The target is a DUF3299 domain-containing protein from Pseudomonadota.

Target sequence: MKVAATLIAFLVAASAAQAQLSPPVPAGSGPGVHSPDSPFAPLPQRGDVVPWSTLTAVKTRVEKNKVLPQFQPEQLALNQKPQRIQGFMMPLEPGEKQSHFLLSSVPLTCGFCTPGGPESMVEVRTKTPVRYTLEPVVVEGRFATLADDPYGLYYRVTEAVPVK

Starting minibinder sequence: SVEEEIREVIKELSEEERRILREFIKRAKRYRDYYYDRYGDYGPKIFPAILRVMSTQEILKYKSKNLRKLFRLILKLLD

The predicted pose of the binder on its target:
Amino acid sequence: MKVAATLIAFLVAASAAQAQLSPPVPAGSGPGVHSPDSPFAPLPQRGDVVPWSTLTAVKTRVEKNKVLPQFQPEQLALNQKPQRIQGFMMPLEPGEKQSHFLLSSVPLTCGFCTPGGPESMVEVRTKTPVRYTLEPVVVEGRFATLADDPYGLYYRVTEAVPVK
Amino acid sequence: SVEEEIREVIKELSEEERRILREFIKRAKRYRDYYYDRYGDYGPKIFPAILRVMSTQEILKYKSKNLRKLFRLILKLLD
């Protein structure tokens, strides 16, 4: 079956984690763009959450042929402190209650939107599970900048609880 | 094997379910190309997580037993 062969070949290639090095790309070059044609409204402005503009302002540096985040004072000021993050849920495991997911400024289910990179994502590990929803959520937890995460992430919030 | 189970489930898909799978593959390839092109060595590291999110979203979206089984097998292959 041609579709089965295509799918399996694609998944095997993706699972192999073959690092084919590209030229370094500066941070902030692709924070994601929310399309006006999207069925998802843009994130509301809230004074009680960390702005995505703060998180996407991170710079990059090249070290031993690796592109690593170079955190600026505004990201470092958030580190190891309670922070509120607003975003769209990117579930990592099936189920209505989510304890481990990513938050992003732009939903991945939006076919009209440009996906963002690690500067526009926050990994969340909850203390209290969050019900899966297509609407934006706010979580509060201990924020961390990740200098060289083995999975490519820049930001994490742990012991997170839903806020509203 | 997980690969053989995937082949067997695909045989059981309706034409509409096959269309859904083809659209998933197209979208996944577009995101792979985006991440591999823009993020150097981070692209291959983060893309498996992106693909896991996409697969999970299909499971949460559809009630079809065959589609949900397929996407659970995809998640298993990505582990």

None of these binders was made or assayed, so every structure and binding effect described here is a prediction.

## Mutant 1: T56V

T56V vs. the starting design: stronger predicted binding. Thr56, in the binder's third helix, lay against the target's Pro91, Glu93 and Pro94, and Val56 kept those partners. Valine has nearly the shape of threonine, with a methyl in place of the hydroxyl, which probably suited the nonpolar proline rings better. This mutant became the template, the design on which further swaps were made.

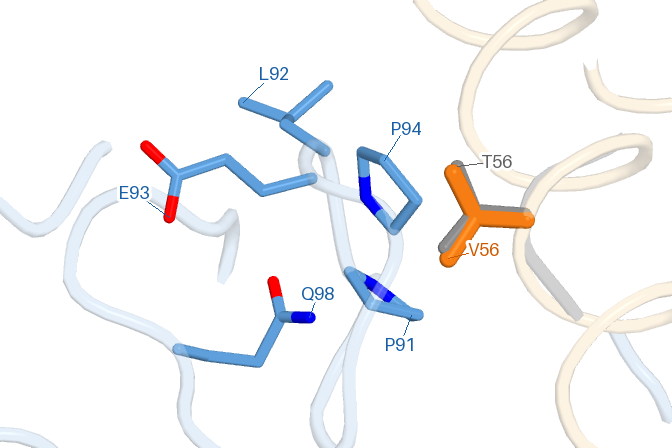
T56V beside target Pro91, Glu93 and Pro94, with the old side chain gray, the new one orange and the target's residues blue. Only one of the repeated predictions is pictured each time, with dashes for its possible hydrogen bonds; the discussion ignores those that don't recur across predictions.

## Mutant 2: F47Y/L60N

The binder bearing F47Y/L60N was predicted to engage the target less tightly than the template did. Both swaps were in the third helix. Tyr47, like Phe47, rested on the target's Phe10 and Ala14. Leu60 had fitted against target Pro91, Gly95, Glu96 and Tyr132, whereas the polar Asn60 only grazed that patch. Lost nonpolar packing was a plausible cause, though the new hydroxyl at position 47 could also have contributed.

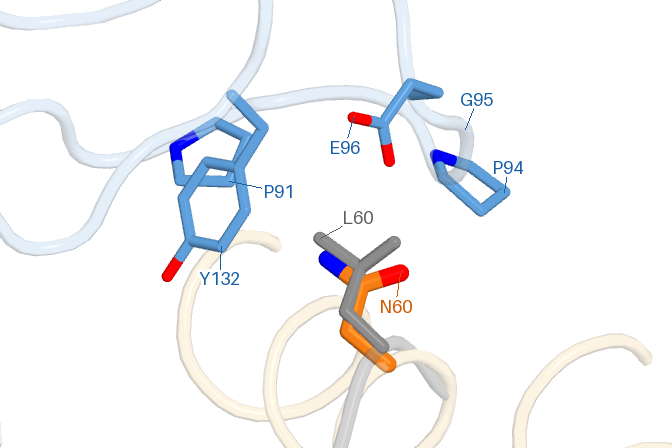
L60N with target Pro91, Gly95, Glu96 and Tyr132.

## Mutant 3: R32Q

There was reason to expect that R32Q made binding much weaker. Arg32, in the binder's second helix, had leaned on the target's Phe10. With glutamine there, the binder could not be placed on the target with any certainty, so no new contacts were available to explain the size of the loss.

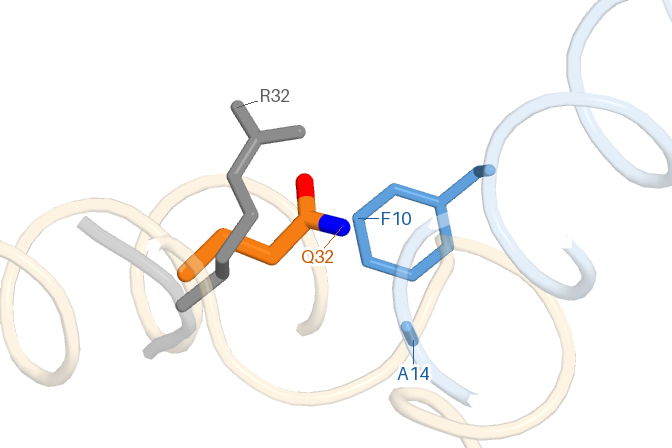
R32Q, overlaid on the template's pose, with target Phe10 and Ala14.

## Mutant 4: R38V/Y39L

R38V/Y39L vs. the template: much weaker predicted binding. Both positions were in the loop after the binder's second helix. Arg38 had only brushed the target, as did Val38. Tyr39 had hydrogen-bonded to the backbone of target Gly117 and covered both Gly117 and Pro118. Leu39, lacking the ring and hydroxyl, retained only the packing on Gly117. That made tyrosine the likelier loss, although the swaps were not separated.

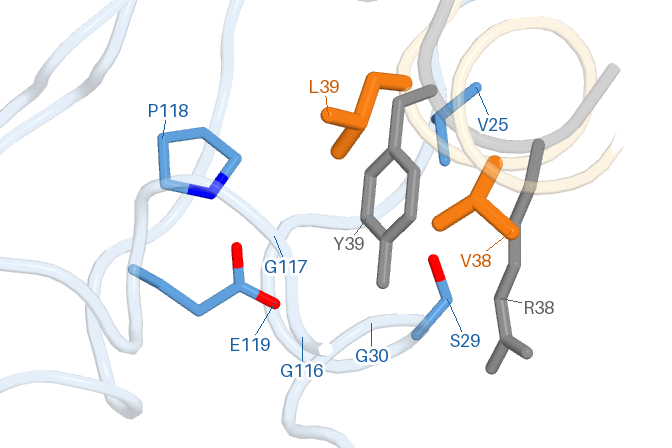
R38V/Y39L with target Val25, Ser29, Gly117 and Pro118.

## Mutant 5: I25W

The binder bearing I25W was predicted to engage the target about as tightly as the template did. Ile25, in the second helix, touched Leu7 of the target's N-terminal helix, and the larger Trp25 reached Thr6 and Phe10 as well. Meanwhile, binder Leu21 lost target Val3 and binder Ile74 lost Leu7, so the extra bulk may simply have traded some contacts for others. The swap was not kept.

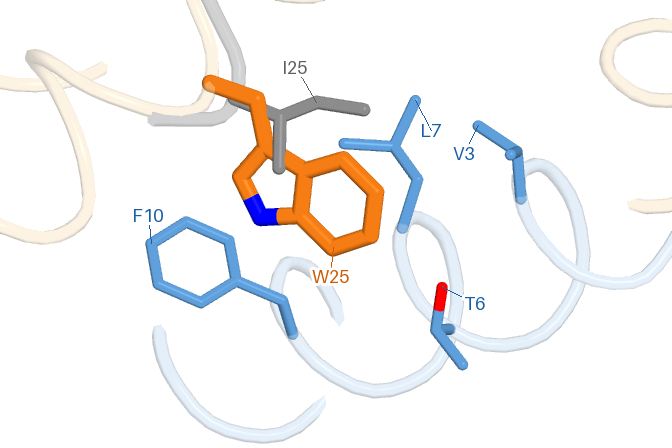
I25W with target Thr6, Leu7 and Phe10.

## Mutant 6: L51I

There was reason to expect that L51I left binding about the same. Leu51, in the binder's third helix, lay on the target's Phe10 and Leu11, while Ile51, which branches closer to the backbone, made no consistent contact. This packing on the target's N-terminal helix apparently contributed little. The template kept leucine.

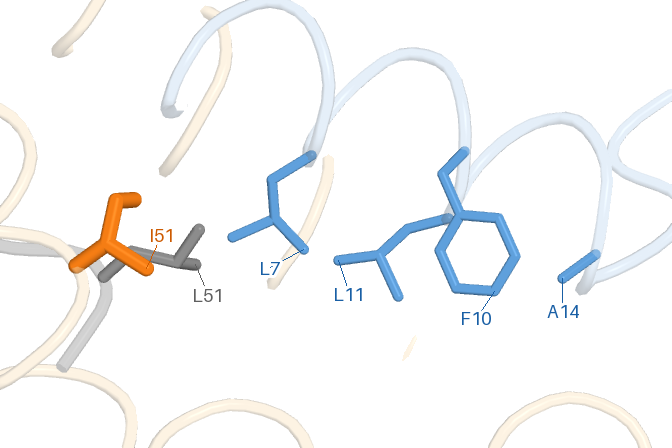
L51I with target Phe10 and Leu11.

## Mutant 7: R52L

R52L vs. the template: much weaker predicted binding. Arg52, in the binder's third helix, both rested on the target's Leu92 and hydrogen-bonded to its backbone. Leu52 preserved the packing, but its side chain could not form the bond. An exposed loop backbone offers polar groups even at a hydrophobic residue, and losing this pairing probably accounted for the drop.

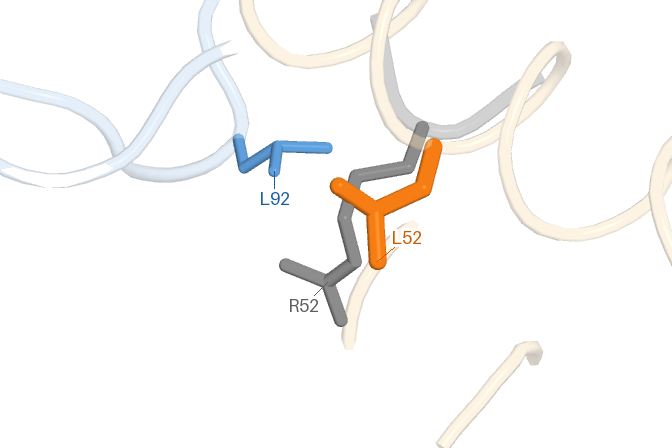
R52L with target Leu92.

## Mutant 8: I6M/Y42K/A49L

The binder bearing I6M/Y42K/A49L was predicted to engage the target much more tightly than the template did. In the first helix, Ile6 had touched target Ile8, whereas Met6 met Leu7 and Leu11. At the start of the third helix, Tyr42 had lain on target Gly117, Pro118 and Gly152. Lys42 kept Gly152 and formed a salt bridge with Asp148, while binder Ile46 picked up Pro118. Further along, Ala49 had scarcely reached target Leu92, but Leu49 settled against Tyr151 and Leu153.

A complementary charge and added hydrophobic packing on one target loop offered a plausible explanation, though no single swap could be credited. All three entered the template.

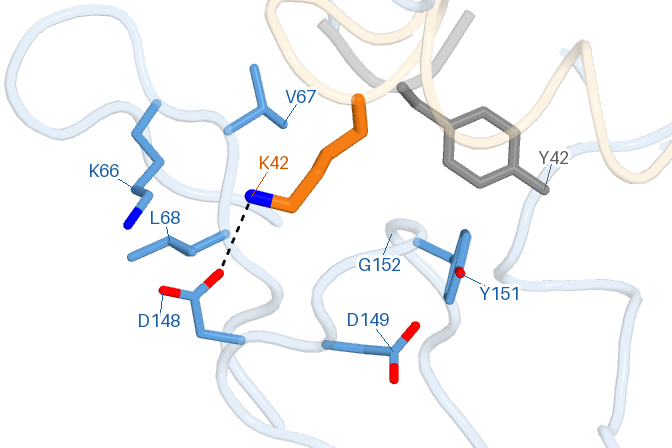
Y42K with target Val67, Asp148, Asp149 and Gly152.

## Mutant 9: R38N

There was reason to expect that R38N made binding neither stronger nor weaker. In this template, the binder's loop residue Arg38 hydrogen-bonded to the backbone of target Ser29, and the shorter Asn38 had no lasting contact. The bond thus seemed dispensable, adding to the suspicion that Y39L had caused the loss in mutant 4. The swap was not adopted.

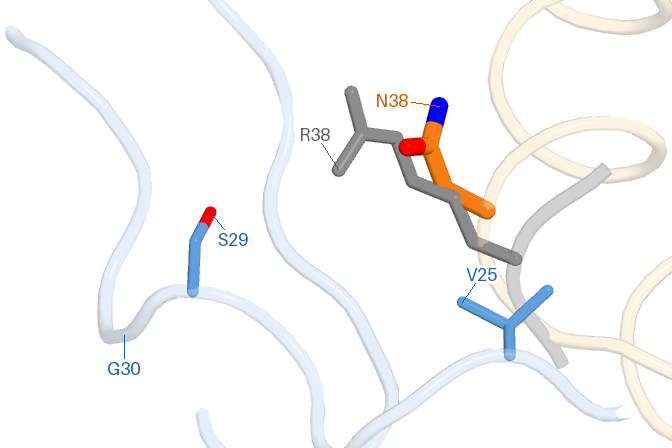
R38N with target Val25, Ser29 and Gly30.

## Mutant 10: L49F

L49F vs. the template: weaker predicted binding. Phe49 retained leucine's contacts with the target's Tyr151 and Leu153 and also reached Leu92 and Leu102. Touching more residues did not help. The rigid ring may have been too bulky for the space, although the contacts alone did not show why it fared worse.

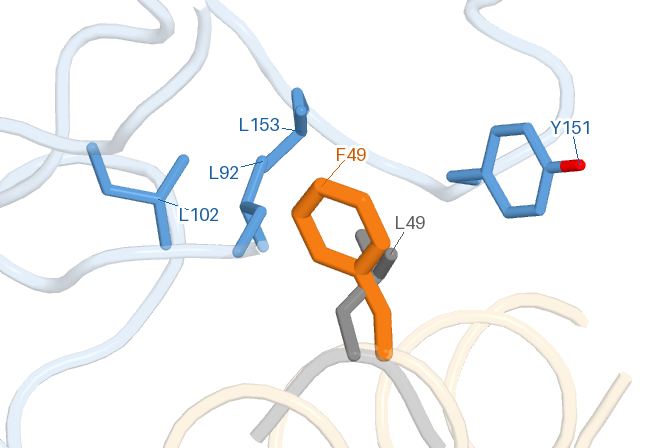
L49F with target Leu92, Leu102, Tyr151 and Leu153.

## Mutant 11: K29E/D37E/L49S

The binder bearing K29E/D37E/L49S was predicted to engage the target far less tightly than the template did. In the second helix, Glu29 lay on target Phe10 as Lys29 had, and position 37 stayed at the fringe, near target Val25. The clearest change was at position 49, where the small, polar serine gave up target Tyr151 and Leu153 and only skimmed Leu92. Uncovering that hydrophobic patch was the likeliest cause, though the other swaps could have shared in it.

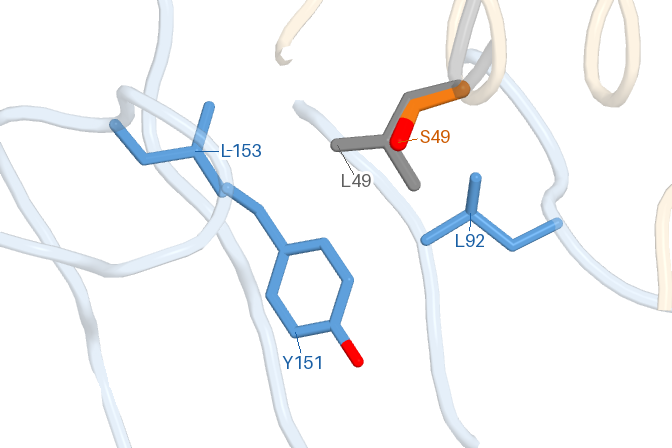
L49S with target Leu92, Tyr151 and Leu153.

## Mutant 12: R32L/Y35Q

There was reason to expect that R32L/Y35Q left binding roughly unchanged. In the binder's second helix, Arg32 had touched target Phe10, while Tyr35 had hydrogen-bonded to the backbone of Gly116 and lain against Gly116 and Met121. Neither replacement held a regular contact. The pose shifted, however, and the binder's first helix gained target Phe10 while losing Ile8 and Ala4, which perhaps compensated. Despite the result with R32Q, arginine at position 32 was evidently not always required. Neither swap was kept.

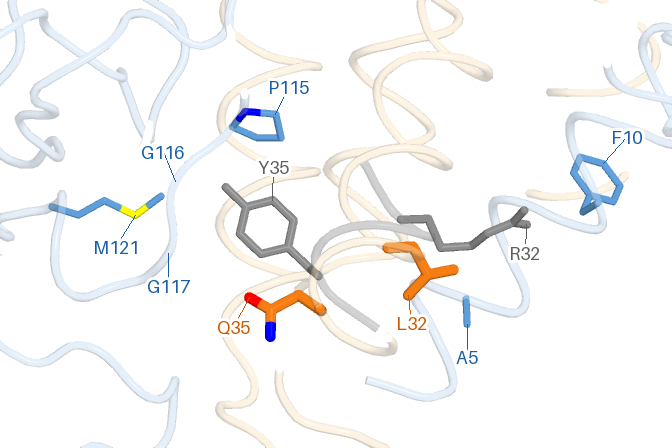
R32L/Y35Q with target Phe10, Gly116 and Met121.

## Mutant 13: K29E

K29E vs. the template: about equivalent predicted binding. Both lysine and glutamate rested on the target's uncharged Phe10, presumably through their carbon stems, which would explain why reversing the charge mattered little. This left L49S and D37E as the main suspects in mutant 11, with the contacts pointing to L49S. Lys29 stayed in the template.

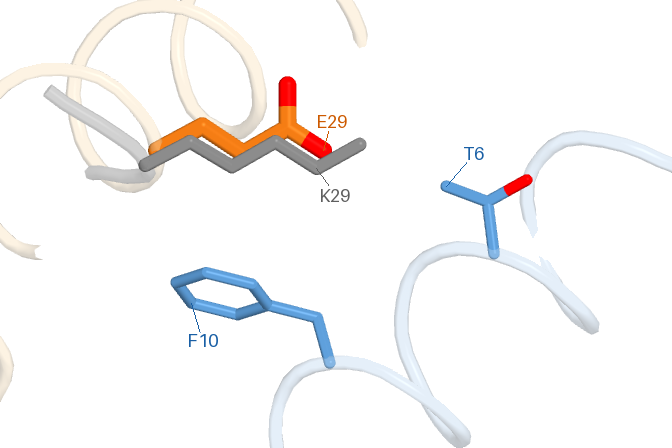
K29E with target Thr6 and Phe10.

## Mutant 14: I10A

The binder bearing I10A was predicted to engage the target about as tightly as the template did. Ile10, in the first helix, sat against target Ala4, which the shorter Ala10 hardly reached. Binder Met6 and Leu70 gained contacts with target Ile8 and Leu7, respectively, so nearby packing may have made up for a minor loss. The swap was not carried forward.

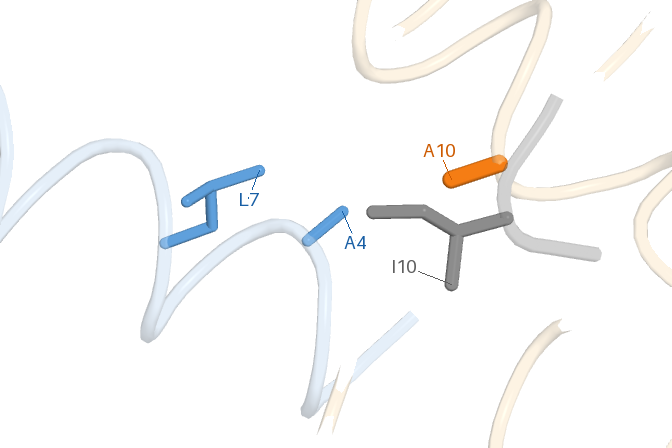
I10A with target Ala4 and Leu7.

## Mutant 15: P48E/L60M

There was reason to expect that P48E/L60M made binding stronger. In the binder's third helix, Pro48 had grazed target Ala14, and Glu48 just reached Tyr151. Leu60 had contacted target Pro91, Glu96 and Tyr132, while Met60 lay on Pro94, Gly95 and Tyr132. The pose also shifted, bringing the binder's first helix onto target Phe10 in place of Ile8 and Ala4.

Flexible methionine may have followed the target's loop more closely, and removing a proline may have steadied the binder's helix. The two effects could not be separated, and both swaps joined the template.

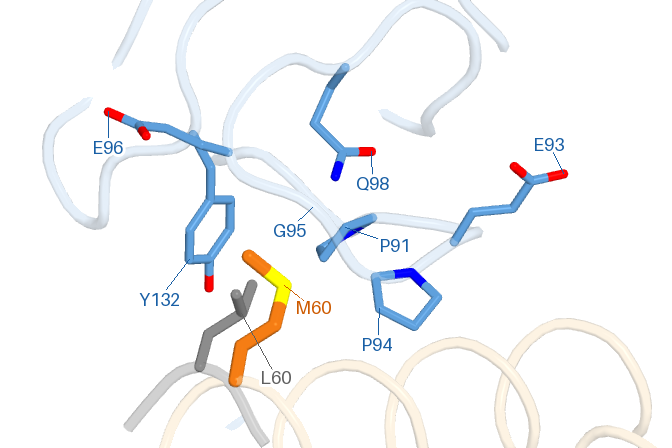
L60M with target Pro91, Pro94, Gly95, Glu96 and Tyr132.

## Mutant 16: L21Q/F47W

L21Q/F47W vs. the template: about equivalent predicted binding. Position 21, in the binder's second helix, was marginal either way, with leucine brushing target Ser15 and glutamine brushing Ala14. In the shifted pose, Phe47 rested on target Ala4 and Ile8, and the larger Trp47 found no additional partners. Binder Ala28 and Leu51 lost their contacts with those same residues, so the extra ring area seemed to offer little. Neither swap was kept.

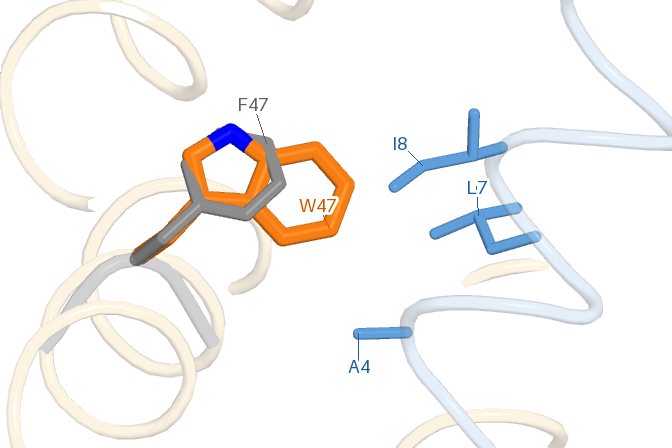
F47W with target Ala4, Leu7 and Ile8.

## The resulting design

The best design was mutant 15, which carried I6M/Y42K/P48E/A49L/T56V/L60M. It was predicted to bind much more strongly than the starting design, with a confidently modelled interface.

Final sequence: SVEEEMREVIKELSEEERRILREFIKRAKRYRDYYYDRYGDKGPKIFELILRVMSVQEIMKYKSKNLRKLFRLILKLLD

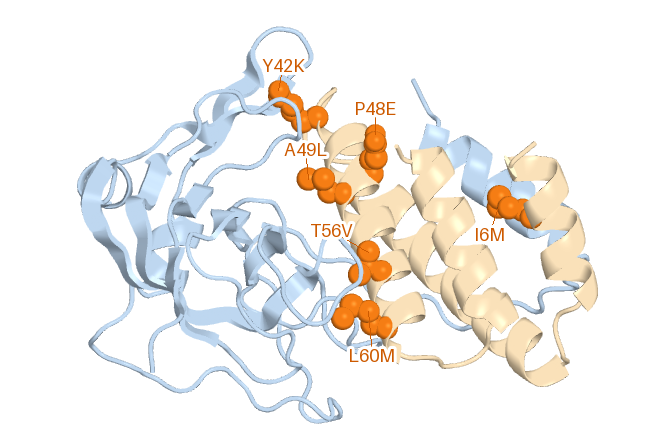
The final complex, with the target pale blue, the binder pale orange and the side chains that differ from the start shown as orange spheres.

## What this target wants from a binder

The predictions favored a third helix that lined the target's loops with well-fitted side chains. Along target Pro91 to Gly95 and Tyr132, that meant valine at binder position 56 and a flexible, nonpolar residue at 60, with Arg52 available to hydrogen-bond to the Leu92 backbone. At the other loop, they favored a medium-sized aliphatic residue at 49 against target Tyr151 and Leu153, and lysine at 42 opposite Asp148. Lys42 and Met60 were only evaluated alongside other swaps, as were Met6 and Glu48. Binder Tyr39 also appeared worth keeping over target Gly117 and Pro118.

The predictions argued against R52L, R32Q and a bulky ring at 49, and, less directly, against leucine at 39 or small polar residues at 49 and 60. Binder positions 10, 25, 29 and 51, facing the target's N-terminal helix, tolerated the swaps tried without a predicted gain, as did loop position 38 with asparagine. Side chains that fitted their patch and matched its polarity were favored over those that merely touched more of the target.